Side-chain replacements in a minibinder against a UPF0235 protein

The target was UPF0235 protein A3F66_03150, from candidate division TM6 bacterium RIFCSPHIGHO2_12_FULL_32_22.

Target sequence: MPIILDIKVFPNSGKQEFKIDNDQLKCYLKSSPEKGKANQELIKMLSKQLNLGQFNFSILSGMTTRLKKVRVNTDLSLDEVLKRLNGAL

Starting binder: DDEEDEKLEDLLEDAEYAVAVISGNVKDKKVLKKLKNAVKKAKKKKATKKVLQKLFREFKKIMKAAGYGDVWELMKSDMAKQLEEVGIDLDQ

Computed backbone of the complex, before any changes:
């Protein structure tokens, strides 16, 4: 069943890292937000860390803001997804 | 209070972020410059409710007048909850 991730994105950070801090999932990424490049990098990072094709991810809200809701088409639970992301794989 | 001040500062940062994102959708360079200048002016001030309300109303005016109403609606939709939390109404 699909899950929804609430993610705060930090562009231009010089690194690619998922971190959970104060119960908020944070994504540090290298791209600027210009022309949606940070959104593209976010989806690629999620795809790699969860080993799911990019078509399994969609941004439900927050295309133009740092705080985003991302739908993930997976059989994994929210807790299992967060564990895999926080593991810094 | 301090929580509201943080939300207003975040909203200003997200306004700047949004202009960067939509630079791929707003092909008219004069329009994009107007949006960026509005952000610059707002950033020189404390992020108060009045400052942010003026900024977003200016975004609406600039984008709708130039035929980018669909881009404005996307930005507004993305920020709707944040705007409501600080009591900013853009429909007046």
């Amino acid at each position: 069943m699909p899950i929804i991730l609430d993610i705060k994105v930090f562009p231009n950070s010089g690194k690619q890292e998922f971190k959970i801090d104060n119960d908020q999932l944070k994504c540090y990424l290298k791209s600027s937000p210009e022309k949606g490049k940070a959104n593209q990098e976010l989806i690629k990072m999620l795809s790699k860390q969860l080993n799911l094709g990019q078509f399994n991810f969609s941004i439900l809200s927050g295309m133009t803001t740092r705080l985003k809701k991302v739908r993930v088409n997976t059989d994994l639970s929210l807790d299992e997804v967060l564990k895999r992301l926080n593991g810094a794989l | 209070d301090d929580e509201e001040d943080e939300k207003l500062e975040d909203l200003l940062e997200d306004a700047e972020y949004a202009v960067a994102v939509i630079s791929g959708n707003v092909k008219d360079k004069k329009v994009l410059k107007k949006l960026k200048n509005a952000v610059k002016k707002a950033k020189k001030k404390k992020a108060t409710k009045k400052v942010l309300q003026k900024l977003f109303r200016e975004f609406k005016k600039i984008m709708k007048a130039a035929g980018y109403g669909d881009v404005w609606e996307l930005m507004k939709s993305d920020m709707a909850k944040q705007l409501e939390e600080v009591g900013i109404d853009l429909d007046q």

All structures and binding outcomes here were predicted by computation, and none was measured in an assay.

The first mutant carried D14N and Y17R in binder helix 1. Asp14 had formed a salt bridge with target Arg66, and Tyr17 had rested against target Pro11, Pro33, Thr64, Thr65 and Arg66. The prediction was a far worse binder. No reliable pose emerged, plausibly because the pair removed a negative charge and an aromatic ring while adding a positive charge near the target's arginine.

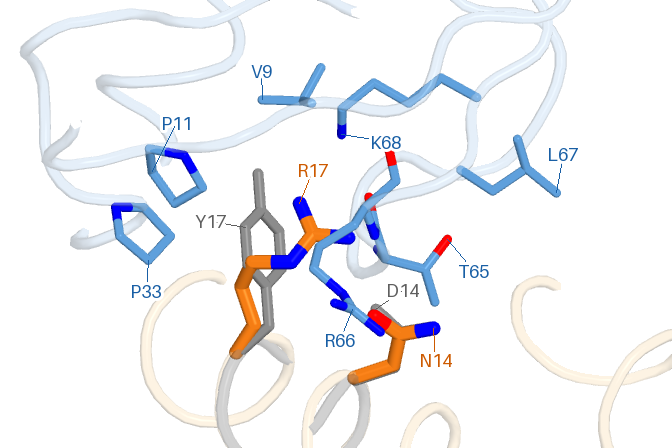
Y17R and D14N overlaid on the earlier pose near target Pro11, Pro33 and Arg66, with old side chains gray, new ones orange and target residues blue. Throughout, dashed lines are the polar contacts of just the one model drawn; only those that persist from model to model count as bonds in the text.

The next mutant combined Y17E, A20F and D78V. Near Tyr17, binder Ala20 had touched target Pro33 and Glu34, while Asp78 in helix 4 had hydrogen-bonded to the target backbone at Gly62, Met63 and Thr64. When these replacements entered the starting design, predicted binding declined steeply. The binder could not be placed confidently. Valine cannot make aspartate's side-chain hydrogen bonds, though any of the three might have been responsible.

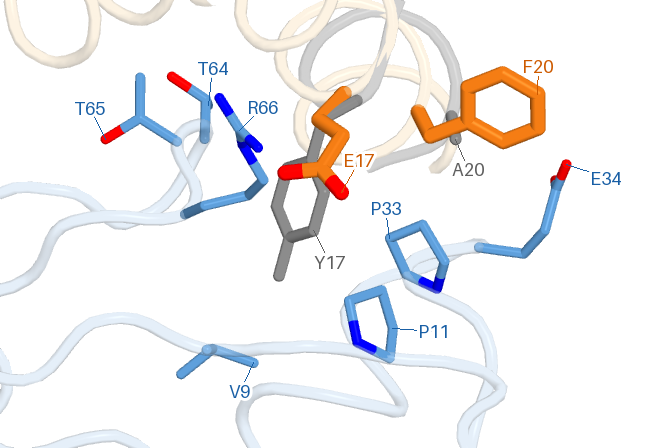
Y17E and A20F overlaid on the earlier pose near target Pro33, Glu34 and Arg66.

D14Y, L74E and D78L replaced a partner of target Arg66, a leucine against target Thr64 and the backbone-binding aspartate. Modelled engagement was greatly reduced relative to the start. There was no dependable pose, perhaps because both aspartates had served as polar anchors.

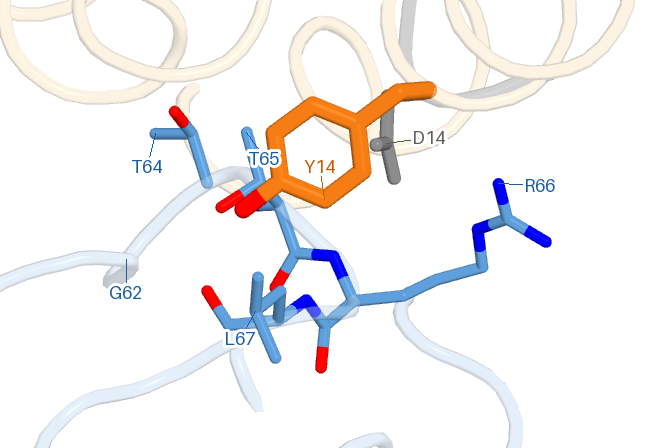
D14Y overlaid on the earlier pose near target Thr65 and Arg66.

I22V, M79F and L90V came next. Binder Ile22 had grazed target Thr64, Met79 had leaned on target Thr65, and Leu90, in a loop, had made no lasting contact. Predicted binding improved, and this became the working design. Phe79 kept the contact with target Thr65. Elsewhere, binder Ser23 gained a hydrogen bond to the backbone of target Lys35, and binder Asp10 lost its salt bridge to target Lys8. The rigid ring may have packed better than methionine, but its effect was not isolated.

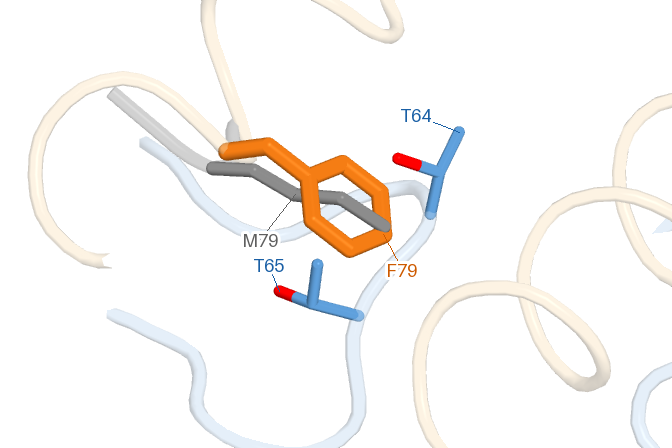
M79F beside target Thr64 and Thr65.

E13D, A20H and D78H shortened a glutamate paired with target Arg66, enlarged the alanine beside target Pro33 and removed the aspartate at target Gly62. Introducing them was expected to lower binding greatly. No trustworthy pose was found, and the histidines may have been too bulky for positions so near the target backbone.

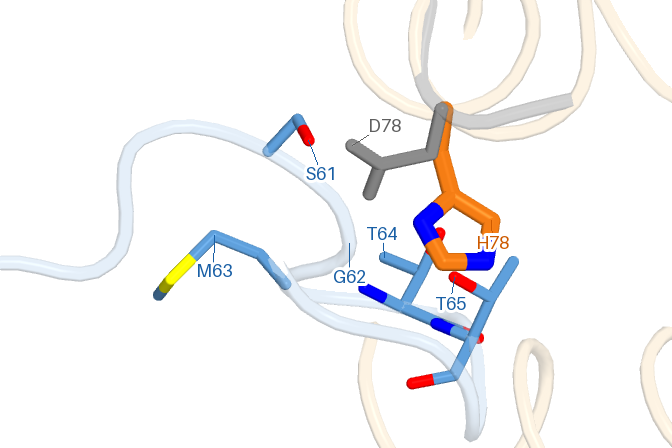
D78H overlaid on the earlier pose near target Gly62, Met63 and Thr64.

E13L and L74K changed the same partner of target Arg66 and a leucine that now lay against target Met63 and Thr64. The computed result was a much worse binder. Leu13 still touched the arginine but could not pair with its charge, and Lys74 made no sustained contact. Those losses probably outweighed the restored salt bridge between binder Asp10 and target Lys8.

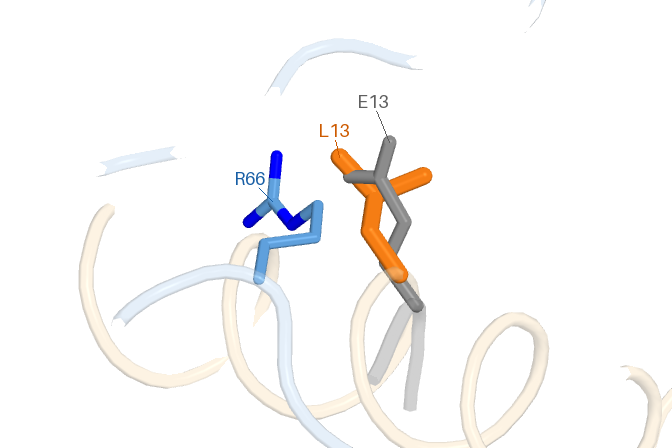
E13L beside target Arg66.

Another mutant combined A15G, S23G and F79M. Ala15 had made no regular contact, Ser23 had hydrogen-bonded to target Glu34 and Lys35, and Phe79 had covered target Thr65. When these entered the working design, predicted binding declined sharply. Gly23 lost the hydrogen bonds and binder Leu74 lost target Met63, although Met79 still reached the threonine. The flexible glycines may also have destabilized helix 1.

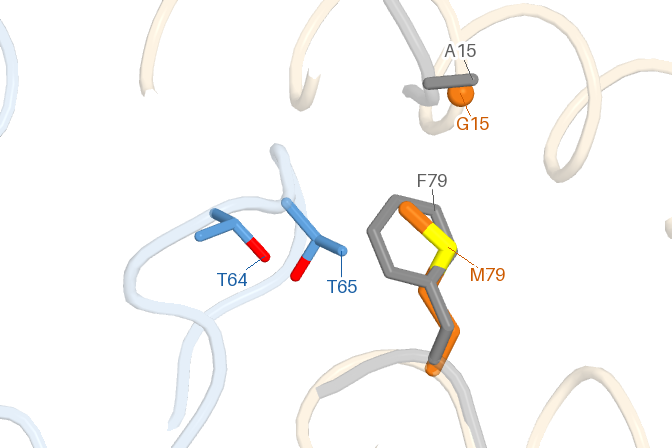
F79M and A15G with target Thr64 and Thr65.

G24A and K36Q altered a helix 1 glycine that had brushed target Lys35 and a helix 2 lysine that had just reached target Glu34. Modelled engagement fell far below that of the working design. Ala24 settled against target Lys35, but Gln36 made no persistent contact, and binder Ser23 lost its hydrogen bond to target Glu34. Removing a positive charge near that glutamate may have been the costly step.

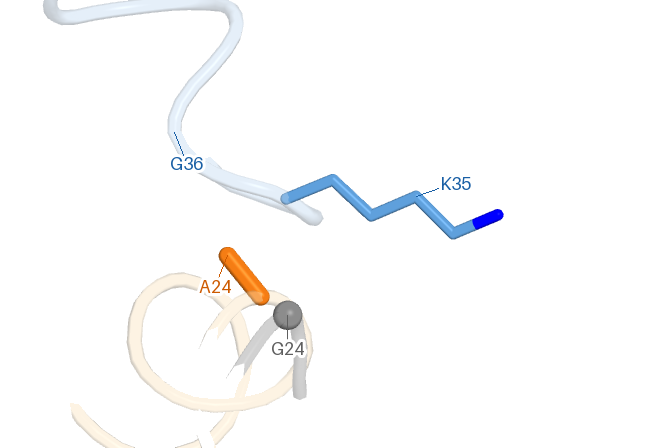
G24A beside target Lys35 and Gly36.

G24A, at the same glycine, was then paired with V21A, whose valine had touched target Pro33 and Thr64. Predicted binding improved, and both replacements were carried forward. Ala24 again met target Lys35, Ala21 kept only target Thr64, and binder Tyr17 gained a hydrogen bond to target Lys68. Binder Asp14 and Ala20 lost their packing against target Thr65 and Glu34 respectively, and binder Ala18 lost a backbone hydrogen bond to target Thr64. A smaller residue 21 may have let the helix settle differently. The result also suggested that G24A alone did not explain the preceding decline.

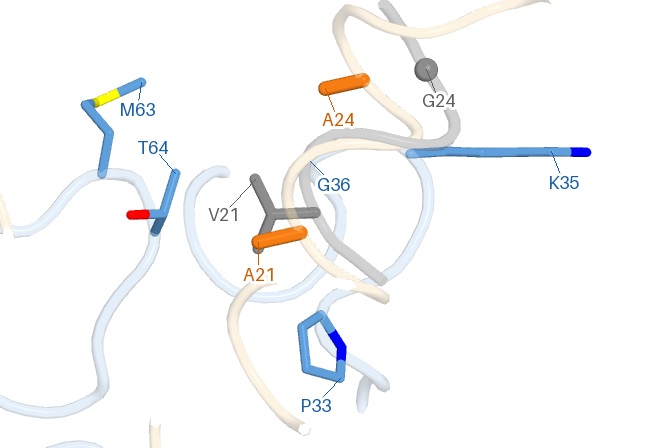
V21A and G24A near target Pro33, Lys35 and Thr64.

A21V, V22I and F79M restored starting residues at two positions next to target Thr64 and one against target Thr65. Introducing them was predicted to lower binding markedly. The contacts lost in the previous step returned, while binder Leu74 lost target Met63. The contacts alone did not explain so large a drop.

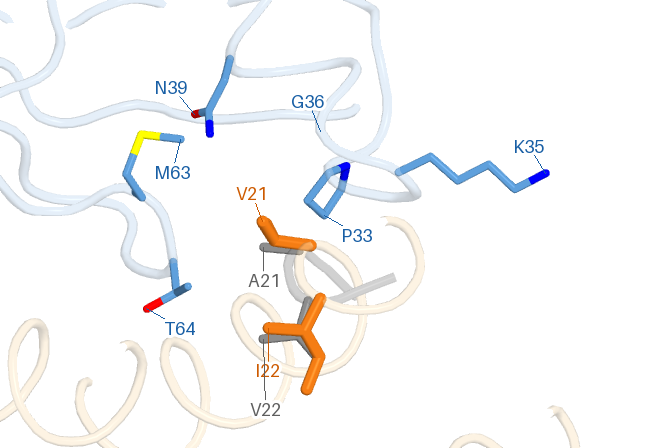
A21V and V22I near target Pro33, Met63 and Thr64.

D5L, K81G and Q82M followed. Binder Asp5 and Lys81 had no stable target contacts, and Gln82 in helix 4 had only skimmed target Thr65. The prediction was a better binder, and all three joined the working design. Met82 now lay against that threonine, as Phe79 did. Added nonpolar packing was the likeliest reason, although the other replacements could have contributed.

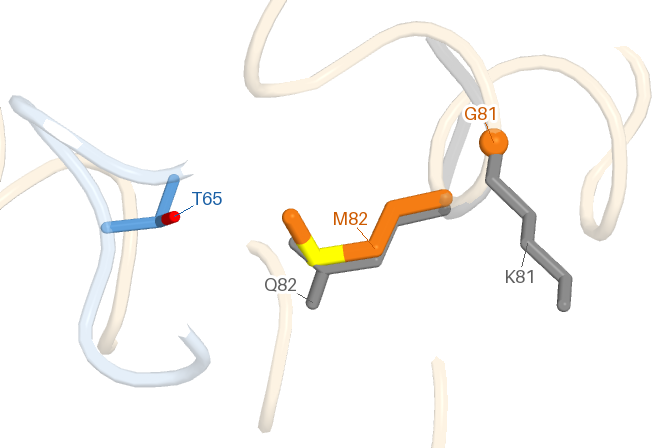
Q82M and K81G with target Thr65.

A18S and A21R replaced two alanines resting on target Thr64. When they were introduced, computed binding declined heavily. Yet Ser18 added hydrogen bonds to that threonine, and Arg21 reached target Gly36 and bonded to the backbone of target Met63. Burying polar groups strips away their water, a cost the new bonds may not have repaid.

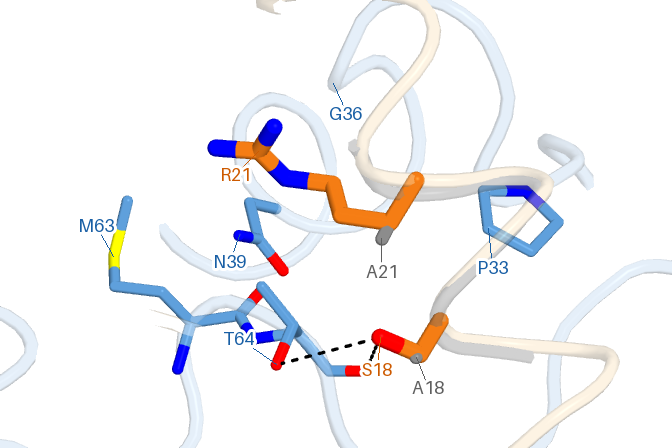
A21R and A18S near target Gly36, Met63 and Thr64.

A18Q, A24F and D78S enlarged the alanines against target Thr64 and Lys35 and shortened the backbone-binding aspartate. Predicted engagement was much reduced relative to the working design. Without a reliable pose the cause remained uncertain, but crowding along helix 1 and loss of the carboxylate were both plausible.

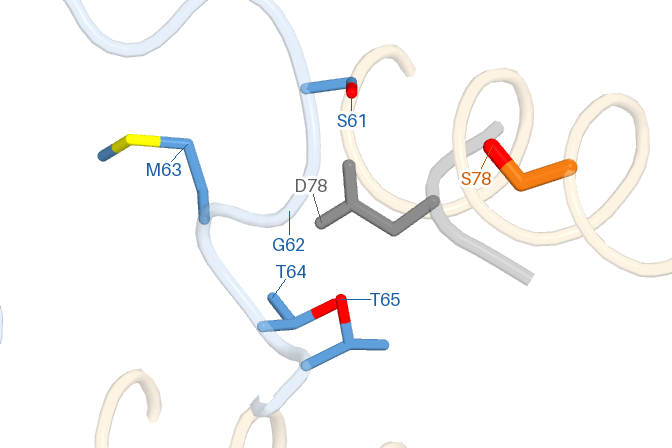
D78S overlaid on the earlier pose near target Gly62, Met63 and Thr64.

D14N, L74Q and D78F changed an aspartate paired with target Arg66 and two helix 4 residues that had held target Met63 and Thor64. Modelled binding worsened greatly. The binder adopted a different pose, with Asn14 bonded to target Ser58, Gln74 against target Thr64, and Phe78 on target Ile43, Ser58 and Ile59. The shift suggested that the aspartates had helped fix the original orientation.

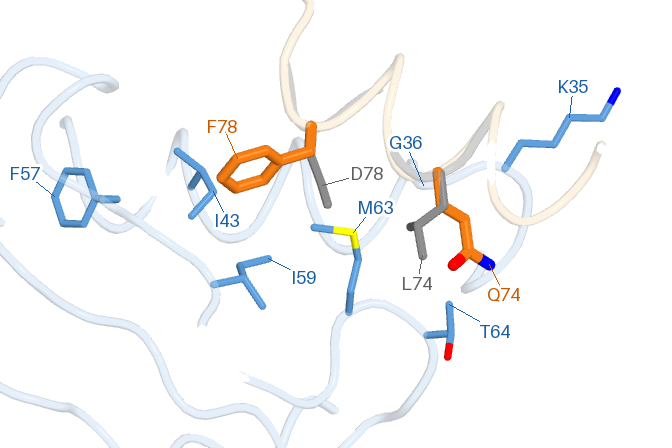
D78F and L74Q, with the old binder overlaid on the new pose, near target Ile43, Ile59 and Thr64.

A18Q, A21M and K36Y replaced both alanines on target Thr64 and the lysine near target Glu34. Introducing them was expected to lower binding severely. No convincing complex formed, possibly because longer side chains at 18 and 21 held the helix away from the target.

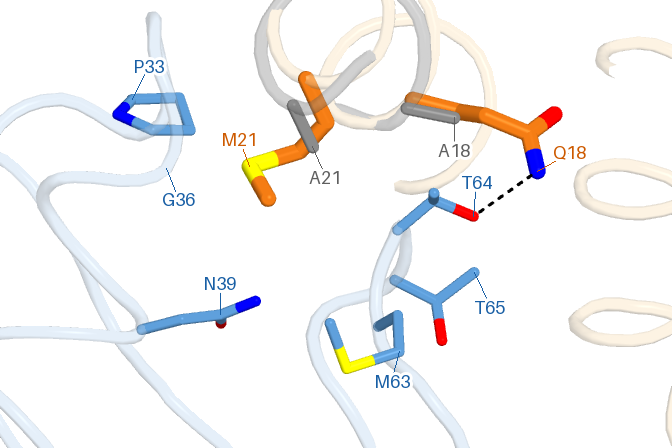
A21M and A18Q near target Pro33, Met63 and Thr64.

E13M, Y17P and M82T removed a partner of target Arg66, the ring against target Pro11 and Pro33, and the methionine on target Thr65. The computed outcome was a far worse binder. Its placement was uncertain. Proline lacks a backbone amide hydrogen and probably disrupted helix 1, adding to the loss of those side chains.

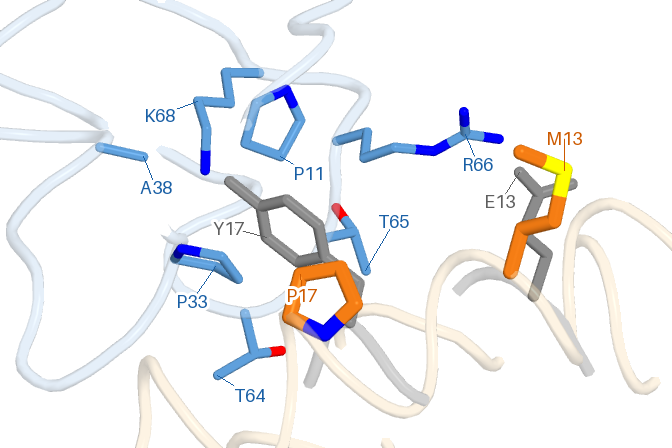
Y17P and E13M near target Pro11, Pro33, Arg66 and Lys68.

D14Q and A21W changed the aspartate holding both the backbone and side chain of target Arg66, along with an alanine on target Thr64. When they entered the working design, predicted binding declined steeply. No pose could be trusted. Glutamine could not supply the salt bridge, and tryptophan was probably too large for the space.

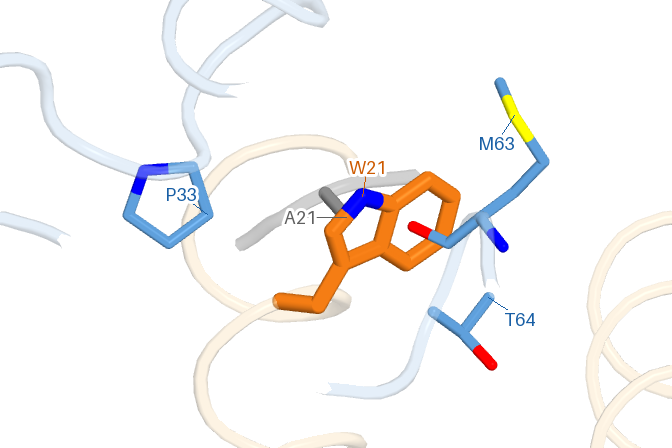
A21W near target Pro33, Met63 and Thor64.

E13R, K36F and M82F replaced residues that had paired with target Arg66, grazed target Glu34 and covered target Thr65, respectively. Modelled engagement was reduced, though less severely than in the other declines. Phe36 still only grazed the glutamate, Phe82 touched target Thr65 and Leu67, and binder Asp10 regained its salt bridge to target Lys8. However, Arg13 sat close to target Arg66, and their repulsion probably outweighed those gains.

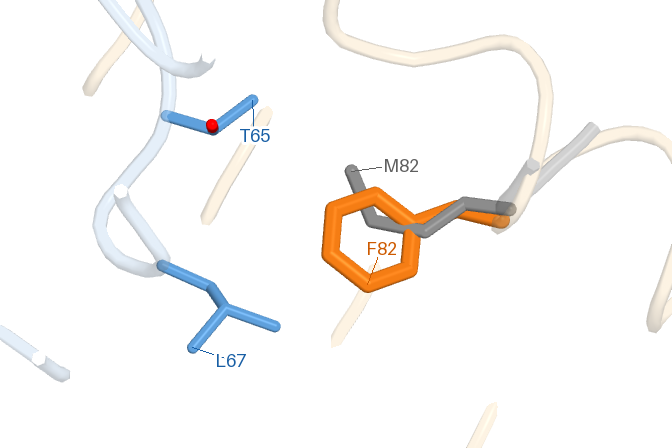
M82F beside target Thr65 and Leu67.

The best design overall carried D5L, V21A, I22V, G24A, M79F, K81G, Q82M and L90V. It was predicted to bind far better than the start, and its interface was modelled with confidence.

Final binder: DDEELEKLEDLLEDAEYAVAAVSANVKDKKVLKKLKNAVKKAKKKKATKKVLQKLFREFKKIMKAAGYGDVWELMKSDFAGMLEEVGIDVDQ

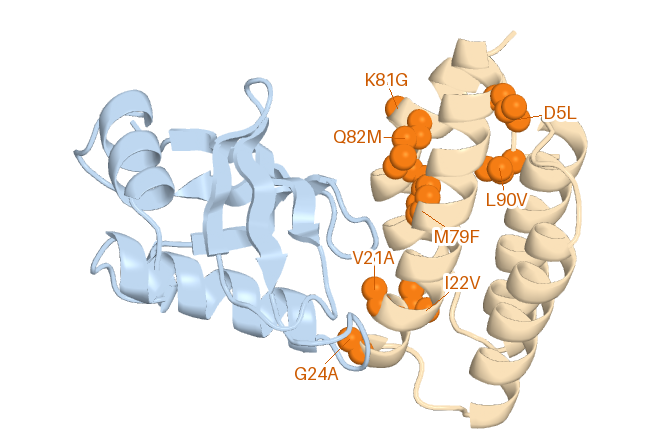
The whole final complex, with the target pale blue, the binder pale orange and side chains that differ from the start as orange spheres.

Against this target, the predictions favored acidic side chains at binder positions 10, 13 and 14 around target Arg66, and Tyr17 lying against target Pro11 and Pro33 while hydrogen-bonding to target Lys68. Further along helix 1 they favored small residues, with alanines at 18, 20, 21 and 24 and Ser23 bonding to the backbone of target Lys35. On helix 4 they favored Asp78 against the target backbone from Gly62 to Thr64, flanked by nonpolar side chains: Leu74 on target Met63 and Thor64, and Phe79 and Met82 on target Thr65.

The predictions argued against positive charge near target Arg66, loss of binder Asp14 or Asp78, larger residues at the alanine positions, polar residues at 74, and new glycines or proline in helix 1. Every mutant that replaced binder Lys36 also fared worse. Because replacements always came in groups, and position 10 was never varied, these preferences for single positions remained inferences.